Client: The target is the bacterial Activator of Hsp90 ATPase homologue 1/2-like C-terminal domain-containing protein.

Target sequence: MARATEGEGAGSPGRLCITRIFDAPRELVWRAWTRPEMLIAWYGPPDWPAIHIEQDLSPGGRWRACLRSPADGRVLWQGGRYCEVVPPEKLVFTFKWESDDHEDGAPVDTLVTVLLRELPGGRTRMDFLQTGLKSETSVGGHRHGWTTSFDRLEHWLHADG

Starting minibinder: MTEEERRRLAMGRVYRRVFRRARGRIPADSSEEEILEFAIEHPEYLTPEQVEDARELYERLRR

Here is the predicted structure of the unmutated complex.
């Protein structure tokens, strides 16, 4: 069973790239990332949705999210700081698990870059990059978590109510 | 759910509907007041419940 993709060479370990195309205007996708009242609706995988968001979008501003498992009520905190905020196209922030070691070993700071580009037909391309992850296992876990979170984002963006 | 949480979710839904319909006519850095004014001026973008939500939210901002 070969889940591994190729192209992983010697470069920086722990690199994750995800590209998504949404049928939604870039301004809405931007606000879905940068307004707590929207972020709370989609952030986190379905088995660990966010129940609390703090965001200060200025450069250097802090963000935090509390994710809660509906299955057992456990909570996990994550957070970081915004490095670049260029509306409506670029968001760069640090990411680290805070209170409990969700992964093997100590939490590490990682860097997330979100780029938004307009596409024909009023759609949006989102390029998501996370670097500094501590292992291929961590990359796999984060890929799954972000992918399922972005499925929630897509659902939210397309909902009719 | 608290009243503040309810208002916050309603705001998000109004924004979602308006930005989907306006398609670039609202700058990304628009204030809450500007977005709600646009929404109220374009009730055809919203459900009837969302029109009422937008008006209530707008009134509260102006207090």
């Amino acid at each position: 069973m070969a889940r591994a993709t190729e192209g992983e060479g010697a470069g920086s370990p722990g690199r994750l790239c995800i590209t998504r195309i949404f049928d939604a205007p870039r301004e809405l996708v931007w606000r879905a990332w940068t307004r707590p009242e929207m972020l709370i609706a989609w952030y986190g995988p379905p088995d660990w949705p966010a129940i609390h968001i703090e965001q200060d979008l200025s450069p250097g501003g802090r963000w935090r999210a509390c994710l809660r498992s509906p299955a057992d009520g456990r909570v996990l905190w994550q957070g970081g700081r915004y490095c670049e905020v260029v509306p409506p196209e670029k968001l760069v922030f640090t990411f680290k698990w805070e209170s409990d070691d969700h992964e093997d070993g100590a939490p590490v700071d990682t860097l997330v870059t979100v780029l938004l580009r307009e596409l024909p037909g009023g759609r949006t391309r989102m390029d998501f990059l996370q670097t500094g992850l501590k292992s291929e296992t961590s990359v796999g876990g984060h890929r799954h978590g972000w992918t399922t979170s972005f499925d929630r984002l897509e659902h939210w963006l397309h909902a009719d109510g | 759910m608290t009243e503040e949480e309810r208002r916050r979710l309603a705001m998000g839904r109004v924004y979602r509907r308006v930005f989907r319909r306006a398609r670039g006519r609202i700058p990304a850095d628009s204030s809450e007041e500007e977005i709600l004014e646009f929404a109220i001026e374009h009730p055809e973008y919203l459900t009837p419940e969302q029109v009422e939500d937008a008006r209530e939210l707008y009134e509260r901002l102006r207090r």

Consultant: Every structure and change in binding I describe is predicted, not measured.

Client: The first trial is Phe19Tyr, in the binder's first helix. What happens?

Consultant: Predicted binding stays about the same, so the starting design remains the template, the best so far. Both rings lie against target Glu27, Leu28 and Arg31. Tyrosine adds a hydrogen bond to Arg31, but with no evident benefit.

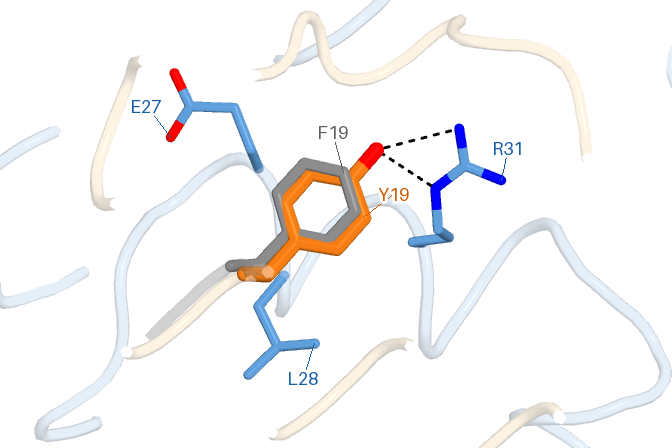
Phe19Tyr, with the old side chain in gray, the new one in orange, and target Glu27, Leu28 and Arg31 in blue. Each close-up shows one of several predicted models, with close polar atoms joined by dashes; the discussion ignores those that don't recur across predictions.

Client: What about Arg17Asn, in the same helix?

Consultant: It is an equally good predicted binder, and Arg17 stays. Arginine forms a salt bridge with target Asp160 and hydrogen bonds to its backbone, whereas the shorter, neutral asparagine only grazes that area. The salt bridge appears dispensable here.

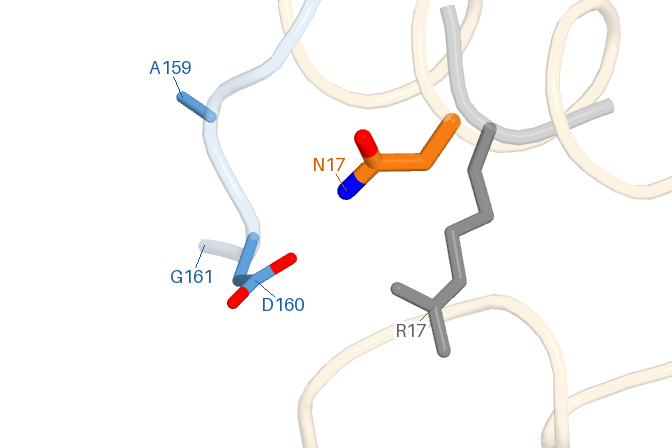
Arg17Asn beside target Ala159, Asp160 and Gly161.

Client: And Phe19Leu?

Consultant: That is predicted to diminish binding, so Phe19 is kept. The variant cannot be placed reliably on the target, leaving its contacts unknown. Since tyrosine is tolerated, I infer that a broad aromatic ring covers target Glu27, Leu28 and Arg31 better than a smaller, branched side chain.

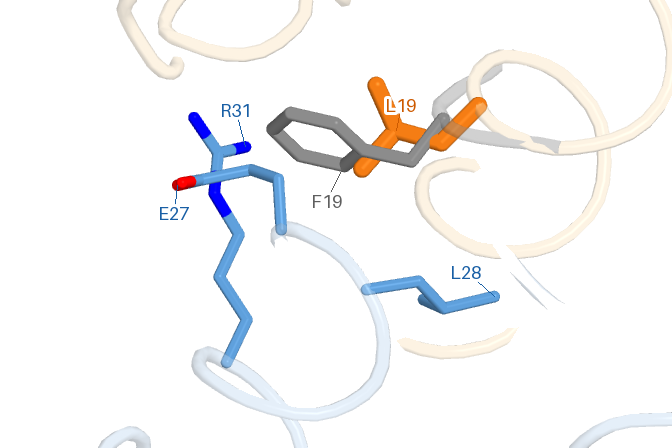
Phe19Leu with target Glu27, Leu28 and Arg31.

Client: How does Arg16Leu fare, also in the first helix?

Consultant: It is a poorer predicted binder and is dropped. Arg16 rests against target Leu28, Trp156 and Leu157 while hydrogen bonding to the backbone of Trp156 and Gly161. Leucine's side chain cannot make those bonds, which may matter, though there is no dependable model of this complex.

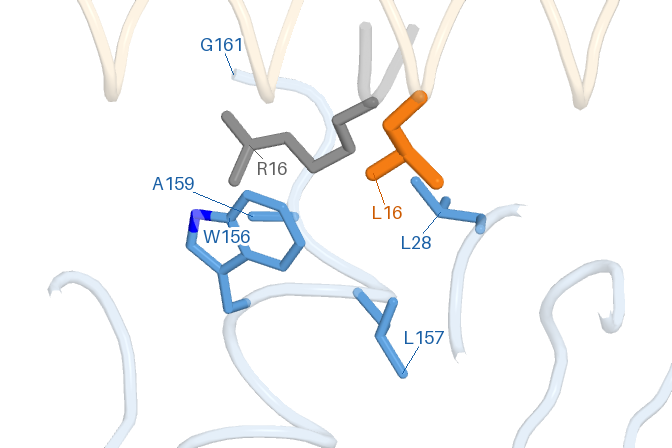
Arg16Leu among target Leu28, Trp156, Leu157 and Gly161.

Client: What does Arg8Tyr do, earlier in that helix?

Consultant: It diminishes predicted binding, and the template stands. Arg8 lies against target Glu37, but where the tyrosine variant sits is uncertain. A bulky, rigid ring may be a poor match for that acidic spot.

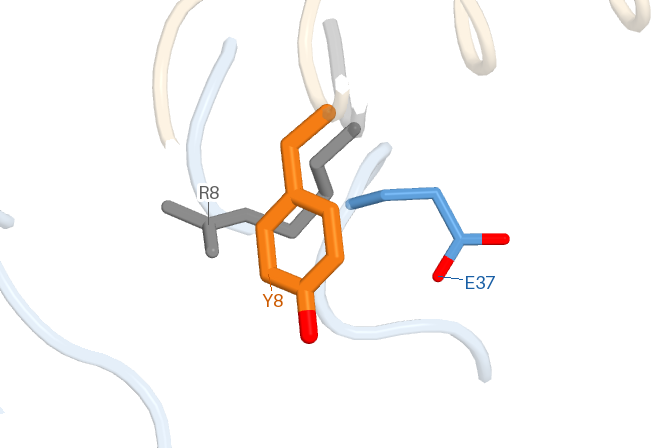
Arg8Tyr next to target Glu37.

Client: And Arg63Gln, at the binder's C-terminus?

Consultant: Predicted binding is essentially unchanged, and the substitution is not kept. Neither residue makes lasting contact with the target, which probably explains the indifference.

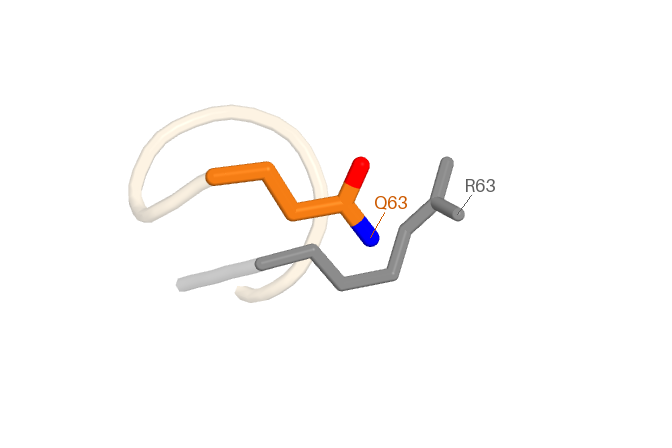
Arg63Gln, with no target residue near enough to show.

Client: What comes of Arg16Met?

Consultant: It is predicted to diminish binding, so Arg16 stays. No trustworthy bound arrangement emerges. Methionine is long and flexible, yet that seems insufficient to replace arginine, which both touches the hydrophobic patch around target Leu28 and Trp156 and offers a charged, hydrogen-bonding tip.

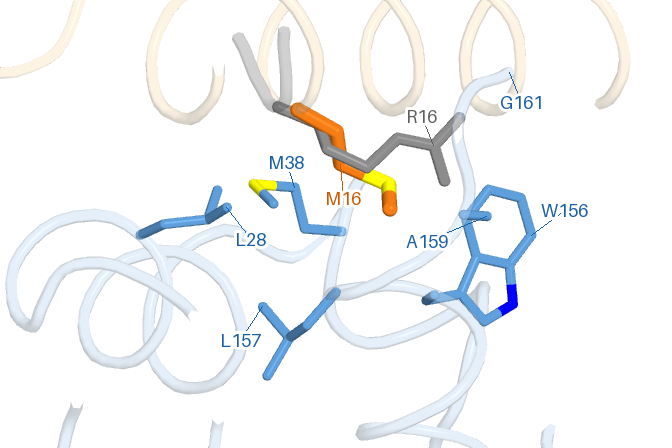
Arg16Met with target Leu28, Met38, Trp156, Leu157 and Gly161.

Client: What about Glu32Asn, in the binder's second helix?

Consultant: This is predicted to boost binding greatly, and it becomes the template. Glu32 forms a salt bridge with target Arg35 but also sits near the negative charge of target Glu37. Neutral asparagine gives up the bridge and hydrogen bonds to target Arg31 and Glu37, as an amide can both accept and donate. Turning repulsion into a hydrogen bond is the likely benefit. Binder Tyr15 also gains a bond to Arg31.

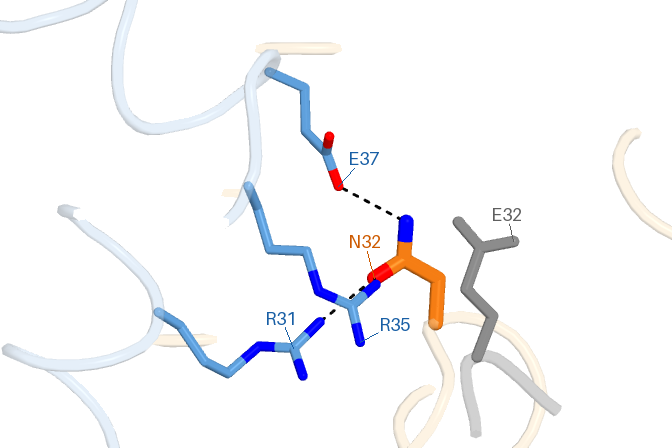
Glu32Asn with target Arg31, Arg35 and Glu37.

Client: How does Gly12Ala do, in the first helix?

Consultant: It is a far poorer predicted binder and is set aside. Glycine only brushes target Met38 and Trp156, while alanine's methyl settles against Met38. Meanwhile, binder Tyr15 loses its bond to target Arg31, and binder Arg8 leaves target Ile40. The methyl may shift how the helix sits, but other contacts are gained, so the size of the loss is not well explained.

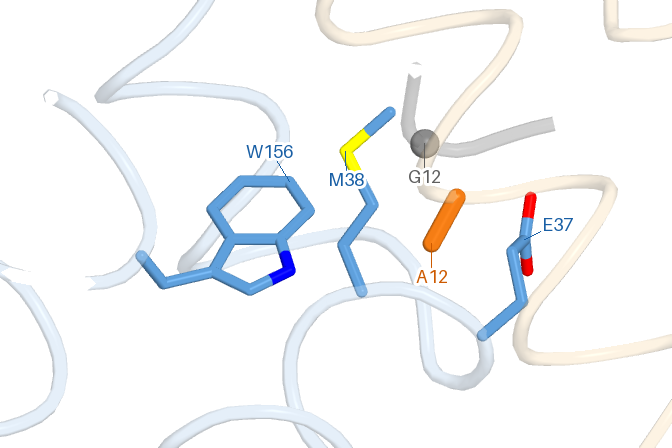
Gly12Ala facing target Glu37, Met38 and Trp156.

Client: And Tyr15Gln, a turn further along?

Consultant: It is a better predicted binder, so the template now carries Gln15 and Asn32. Like tyrosine, glutamine hydrogen bonds to target Arg31 and touches Met38, and it also bonds to Glu37. A slimmer, flexible amide probably suits these oppositely charged neighbours. Binder Met11 comes into contact with Glu37 too.

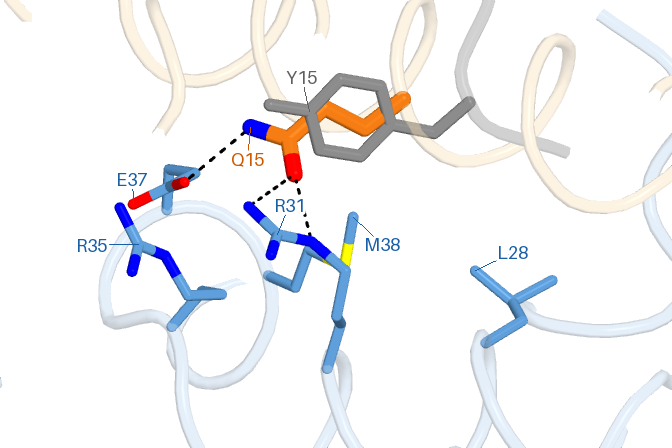
Tyr15Gln among target Leu28, Arg31, Arg35, Glu37 and Met38.

Client: What happens with Gln15Ala?

Consultant: Binding is predicted to diminish, and Gln15 is retained. Alanine loses the hydrogen bonds to target Arg31 and Glu37 and hardly reaches Met38. This suggests that glutamine offers more than simply being smaller than tyrosine.

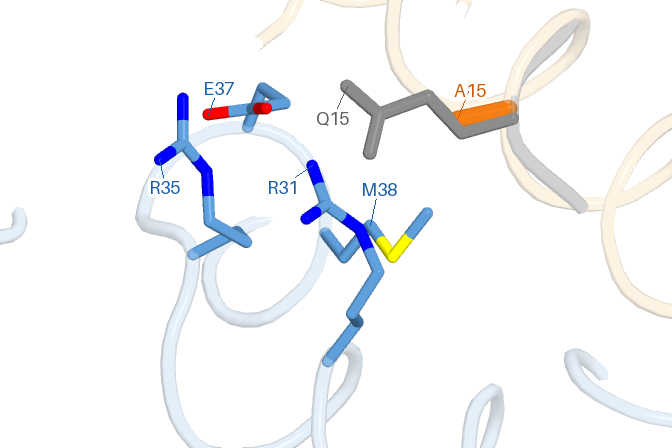
Gln15Ala with target Arg31, Arg35, Glu37 and Met38.

Client: What about Gln15Leu and Arg16Pro together?

Consultant: The pair makes a much poorer predicted binder and is discarded. The new contacts are uncertain, but neither side chain could replace the hydrogen bonds from Gln15 to target Arg31 and Glu37, or from Arg16 to the target backbone. Proline can also disrupt a helix. This trial cannot divide the blame between them.

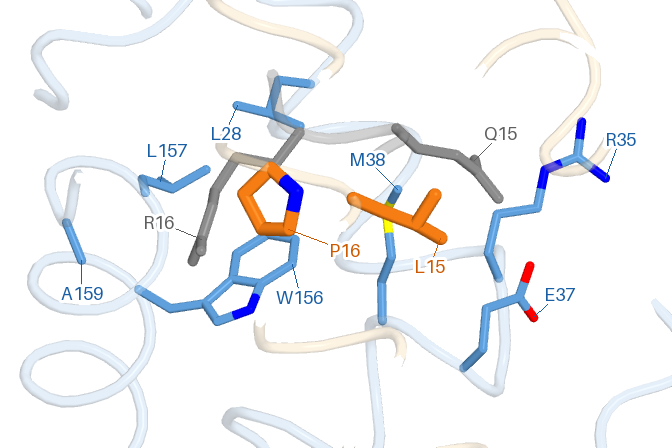
Gln15Leu and Arg16Pro with target Leu28, Glu37, Met38 and Trp156.

Client: And Arg8Asn?

Consultant: That is predicted to boost binding, and Asn8 joins the template. It lies against target Glu37, as arginine does. Binder Arg16 gains contact with target Leu157, and binder Arg20 with target Pro25, yet the bonds from Gln15 to target Glu37 and from Arg16 to target Gly161 disappear. The contacts give no clear explanation, though a compact polar residue may fit better than arginine or tyrosine.

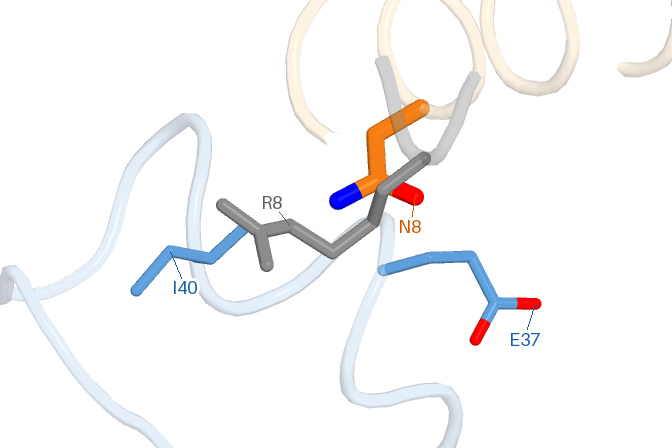
Arg8Asn near target Glu37 and Ile40.

Client: What does Arg16Pro do alone?

Consultant: It sharply diminishes predicted binding, so the template is unchanged. Proline still touches target Leu28 and Trp156 but loses Leu157. It also lacks the backbone NH needed for helical hydrogen bonding, so strain in the helix may add to the cost of removing arginine.

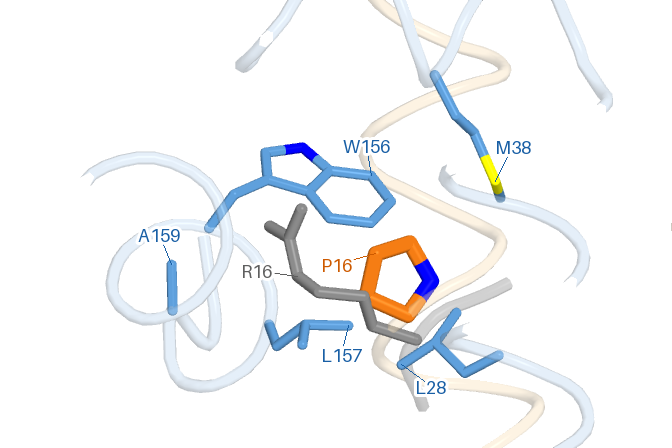
Arg16Pro with target Leu28, Met38, Trp156 and Leu157.

Client: How about Gln15Ile?

Consultant: It is a far poorer predicted binder, and Gln15 stays. Isoleucine touches target Arg31 and Met38 but cannot hydrogen bond to Arg31. Tyrosine and glutamine both make that bond, so I infer that this position needs a polar group with some reach. Isoleucine's branching near the backbone may also fit awkwardly.

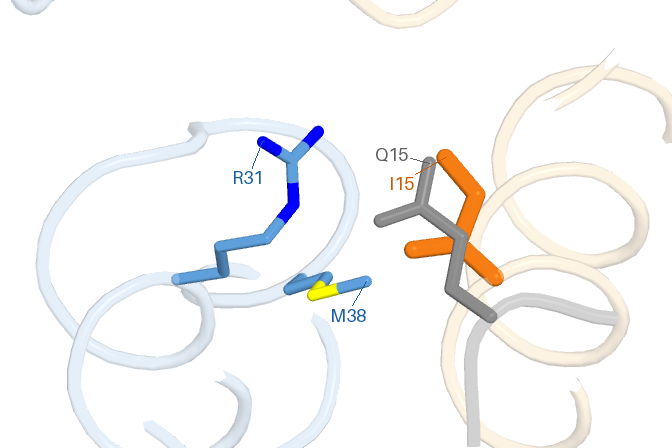
Gln15Ile beside target Arg31 and Met38.

Client: And Ser31Trp, in the binder's loop before the second helix?

Consultant: It is predicted to diminish binding greatly and is not kept. Serine just skims target Arg31, while tryptophan finds no stable partner. Binder Asn8 loses target Glu37, and binder Arg20 trades target Asp23 and Pro25 for His158. The large ring may disturb the loop or the start of the helix, shifting the binder.

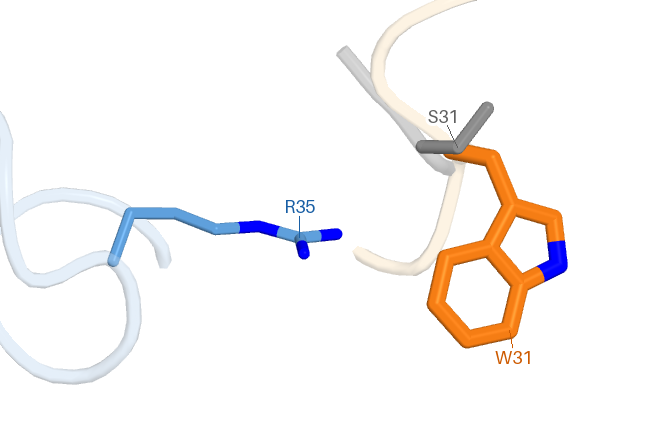
Ser31Trp near target Arg35.

Client: What about Gly12Ala combined with Ile26Leu, in that same loop?

Consultant: Together they give a better predicted binder, and both enter the template. Ala12 now nestles against target Glu37, Met38 and Trp156, where glycine makes little contact. Binder Gln15 regains its bond to target Glu37, and binder Arg16 its bond to target Gly161. Leu26, like isoleucine, scarcely meets target Glu27.

Gly12Ala alone fares badly alongside Arg8 and Tyr15, so the smaller Asn8 and Gln15 may let the methyl settle in. But Leu26 could also act through the binder's fold, and neither substitution can take sole credit.

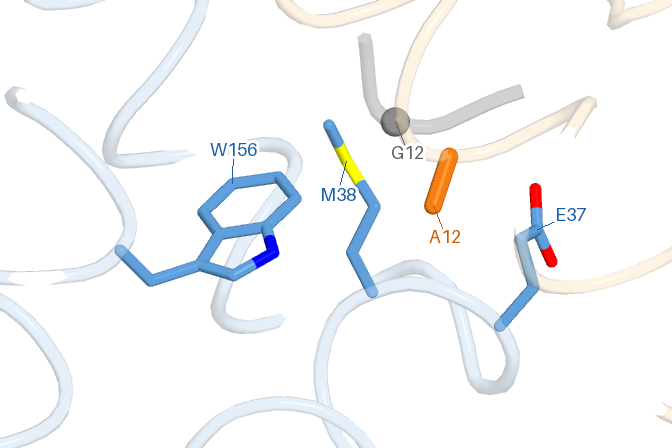
Gly12Ala with target Glu37, Met38 and Trp156.

Client: How does Phe19Tyr fare on this template?

Consultant: Predicted binding again holds level, and Phe19 remains. Either ring covers target Glu27, Leu28 and Arg31, and here the hydroxyl adds no hydrogen bond. The ring seems to be what counts.

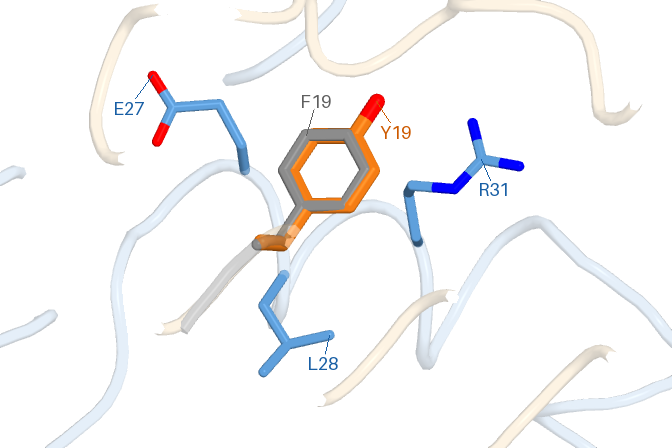
Phe19Tyr against target Glu27, Leu28 and Arg31.

Client: And Gln50Glu, in the binder's third helix?

Consultant: It makes little difference to predicted binding and is not adopted. Glutamine hydrogen bonds to the backbone of target Gly161, while glutamate has no persistent contact. Binder Arg13 picks up a bond to that backbone, which may compensate.

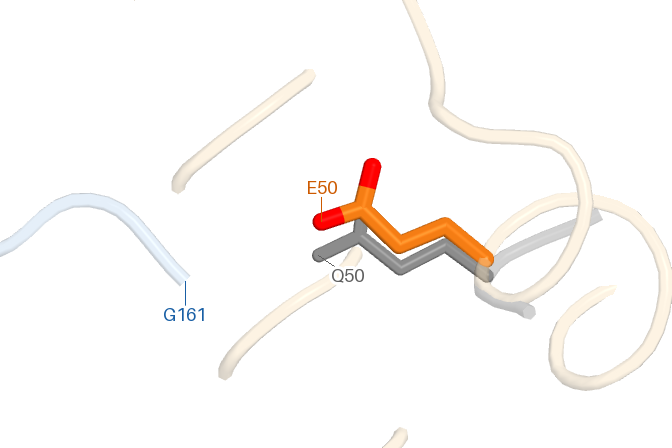
Gln50Glu near target Gly161.

Client: Which design is best overall?

Consultant: The template carrying Arg8Asn, Gly12Ala, Tyr15Gln, Ile26Leu and Glu32Asn. It is a far better predicted binder than the starting design, and its interface is modelled with confidence.

Final sequence: MTEEERRNLAMARVQRRVFRRARGRLPADSSNEEILEFAIEHPEYLTPEQVEDARELYERLRR

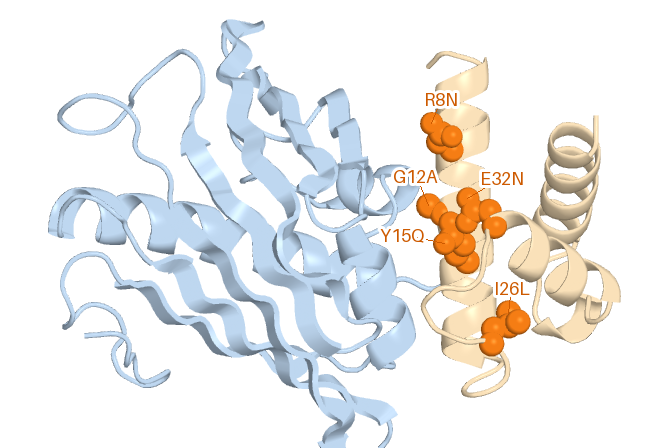
The whole final complex, with the target in pale blue, the binder in pale orange and side chains that differ from the start as orange spheres.

Client: So what does this target want from a binder?

Consultant: The predictions favor neutral amides at binder positions 15 and 32, where they can hydrogen bond to both target Arg31 and Glu37. They favor an aromatic ring at 19, over target Glu27, Leu28 and Arg31, and arginine at 16, lying on target Leu28 and Trp156 and bonding to nearby backbone. Asparagine is the best residue tried at 8. Alanine at 12 fits against target Met38 and Trp156, but is favored only in the design that also has Asn8, Gln15 and Leu26.

Around these, binder Arg20 and Arg23 bond to the target's backbone, and the backbone of binder Ala28 and Ser30 bonds to target Arg31, though no trial tests those positions directly. The contacts of binder Arg17 and Gln50 look expendable.

The predictions argue against a negative charge at binder position 32, alanine or isoleucine at 15, leucine at 19, tyrosine at 8, tryptophan at 31, and leucine, methionine or especially proline at 16. On this charged surface, they generally favor side chains that pack and hydrogen bond together over purely hydrophobic replacements.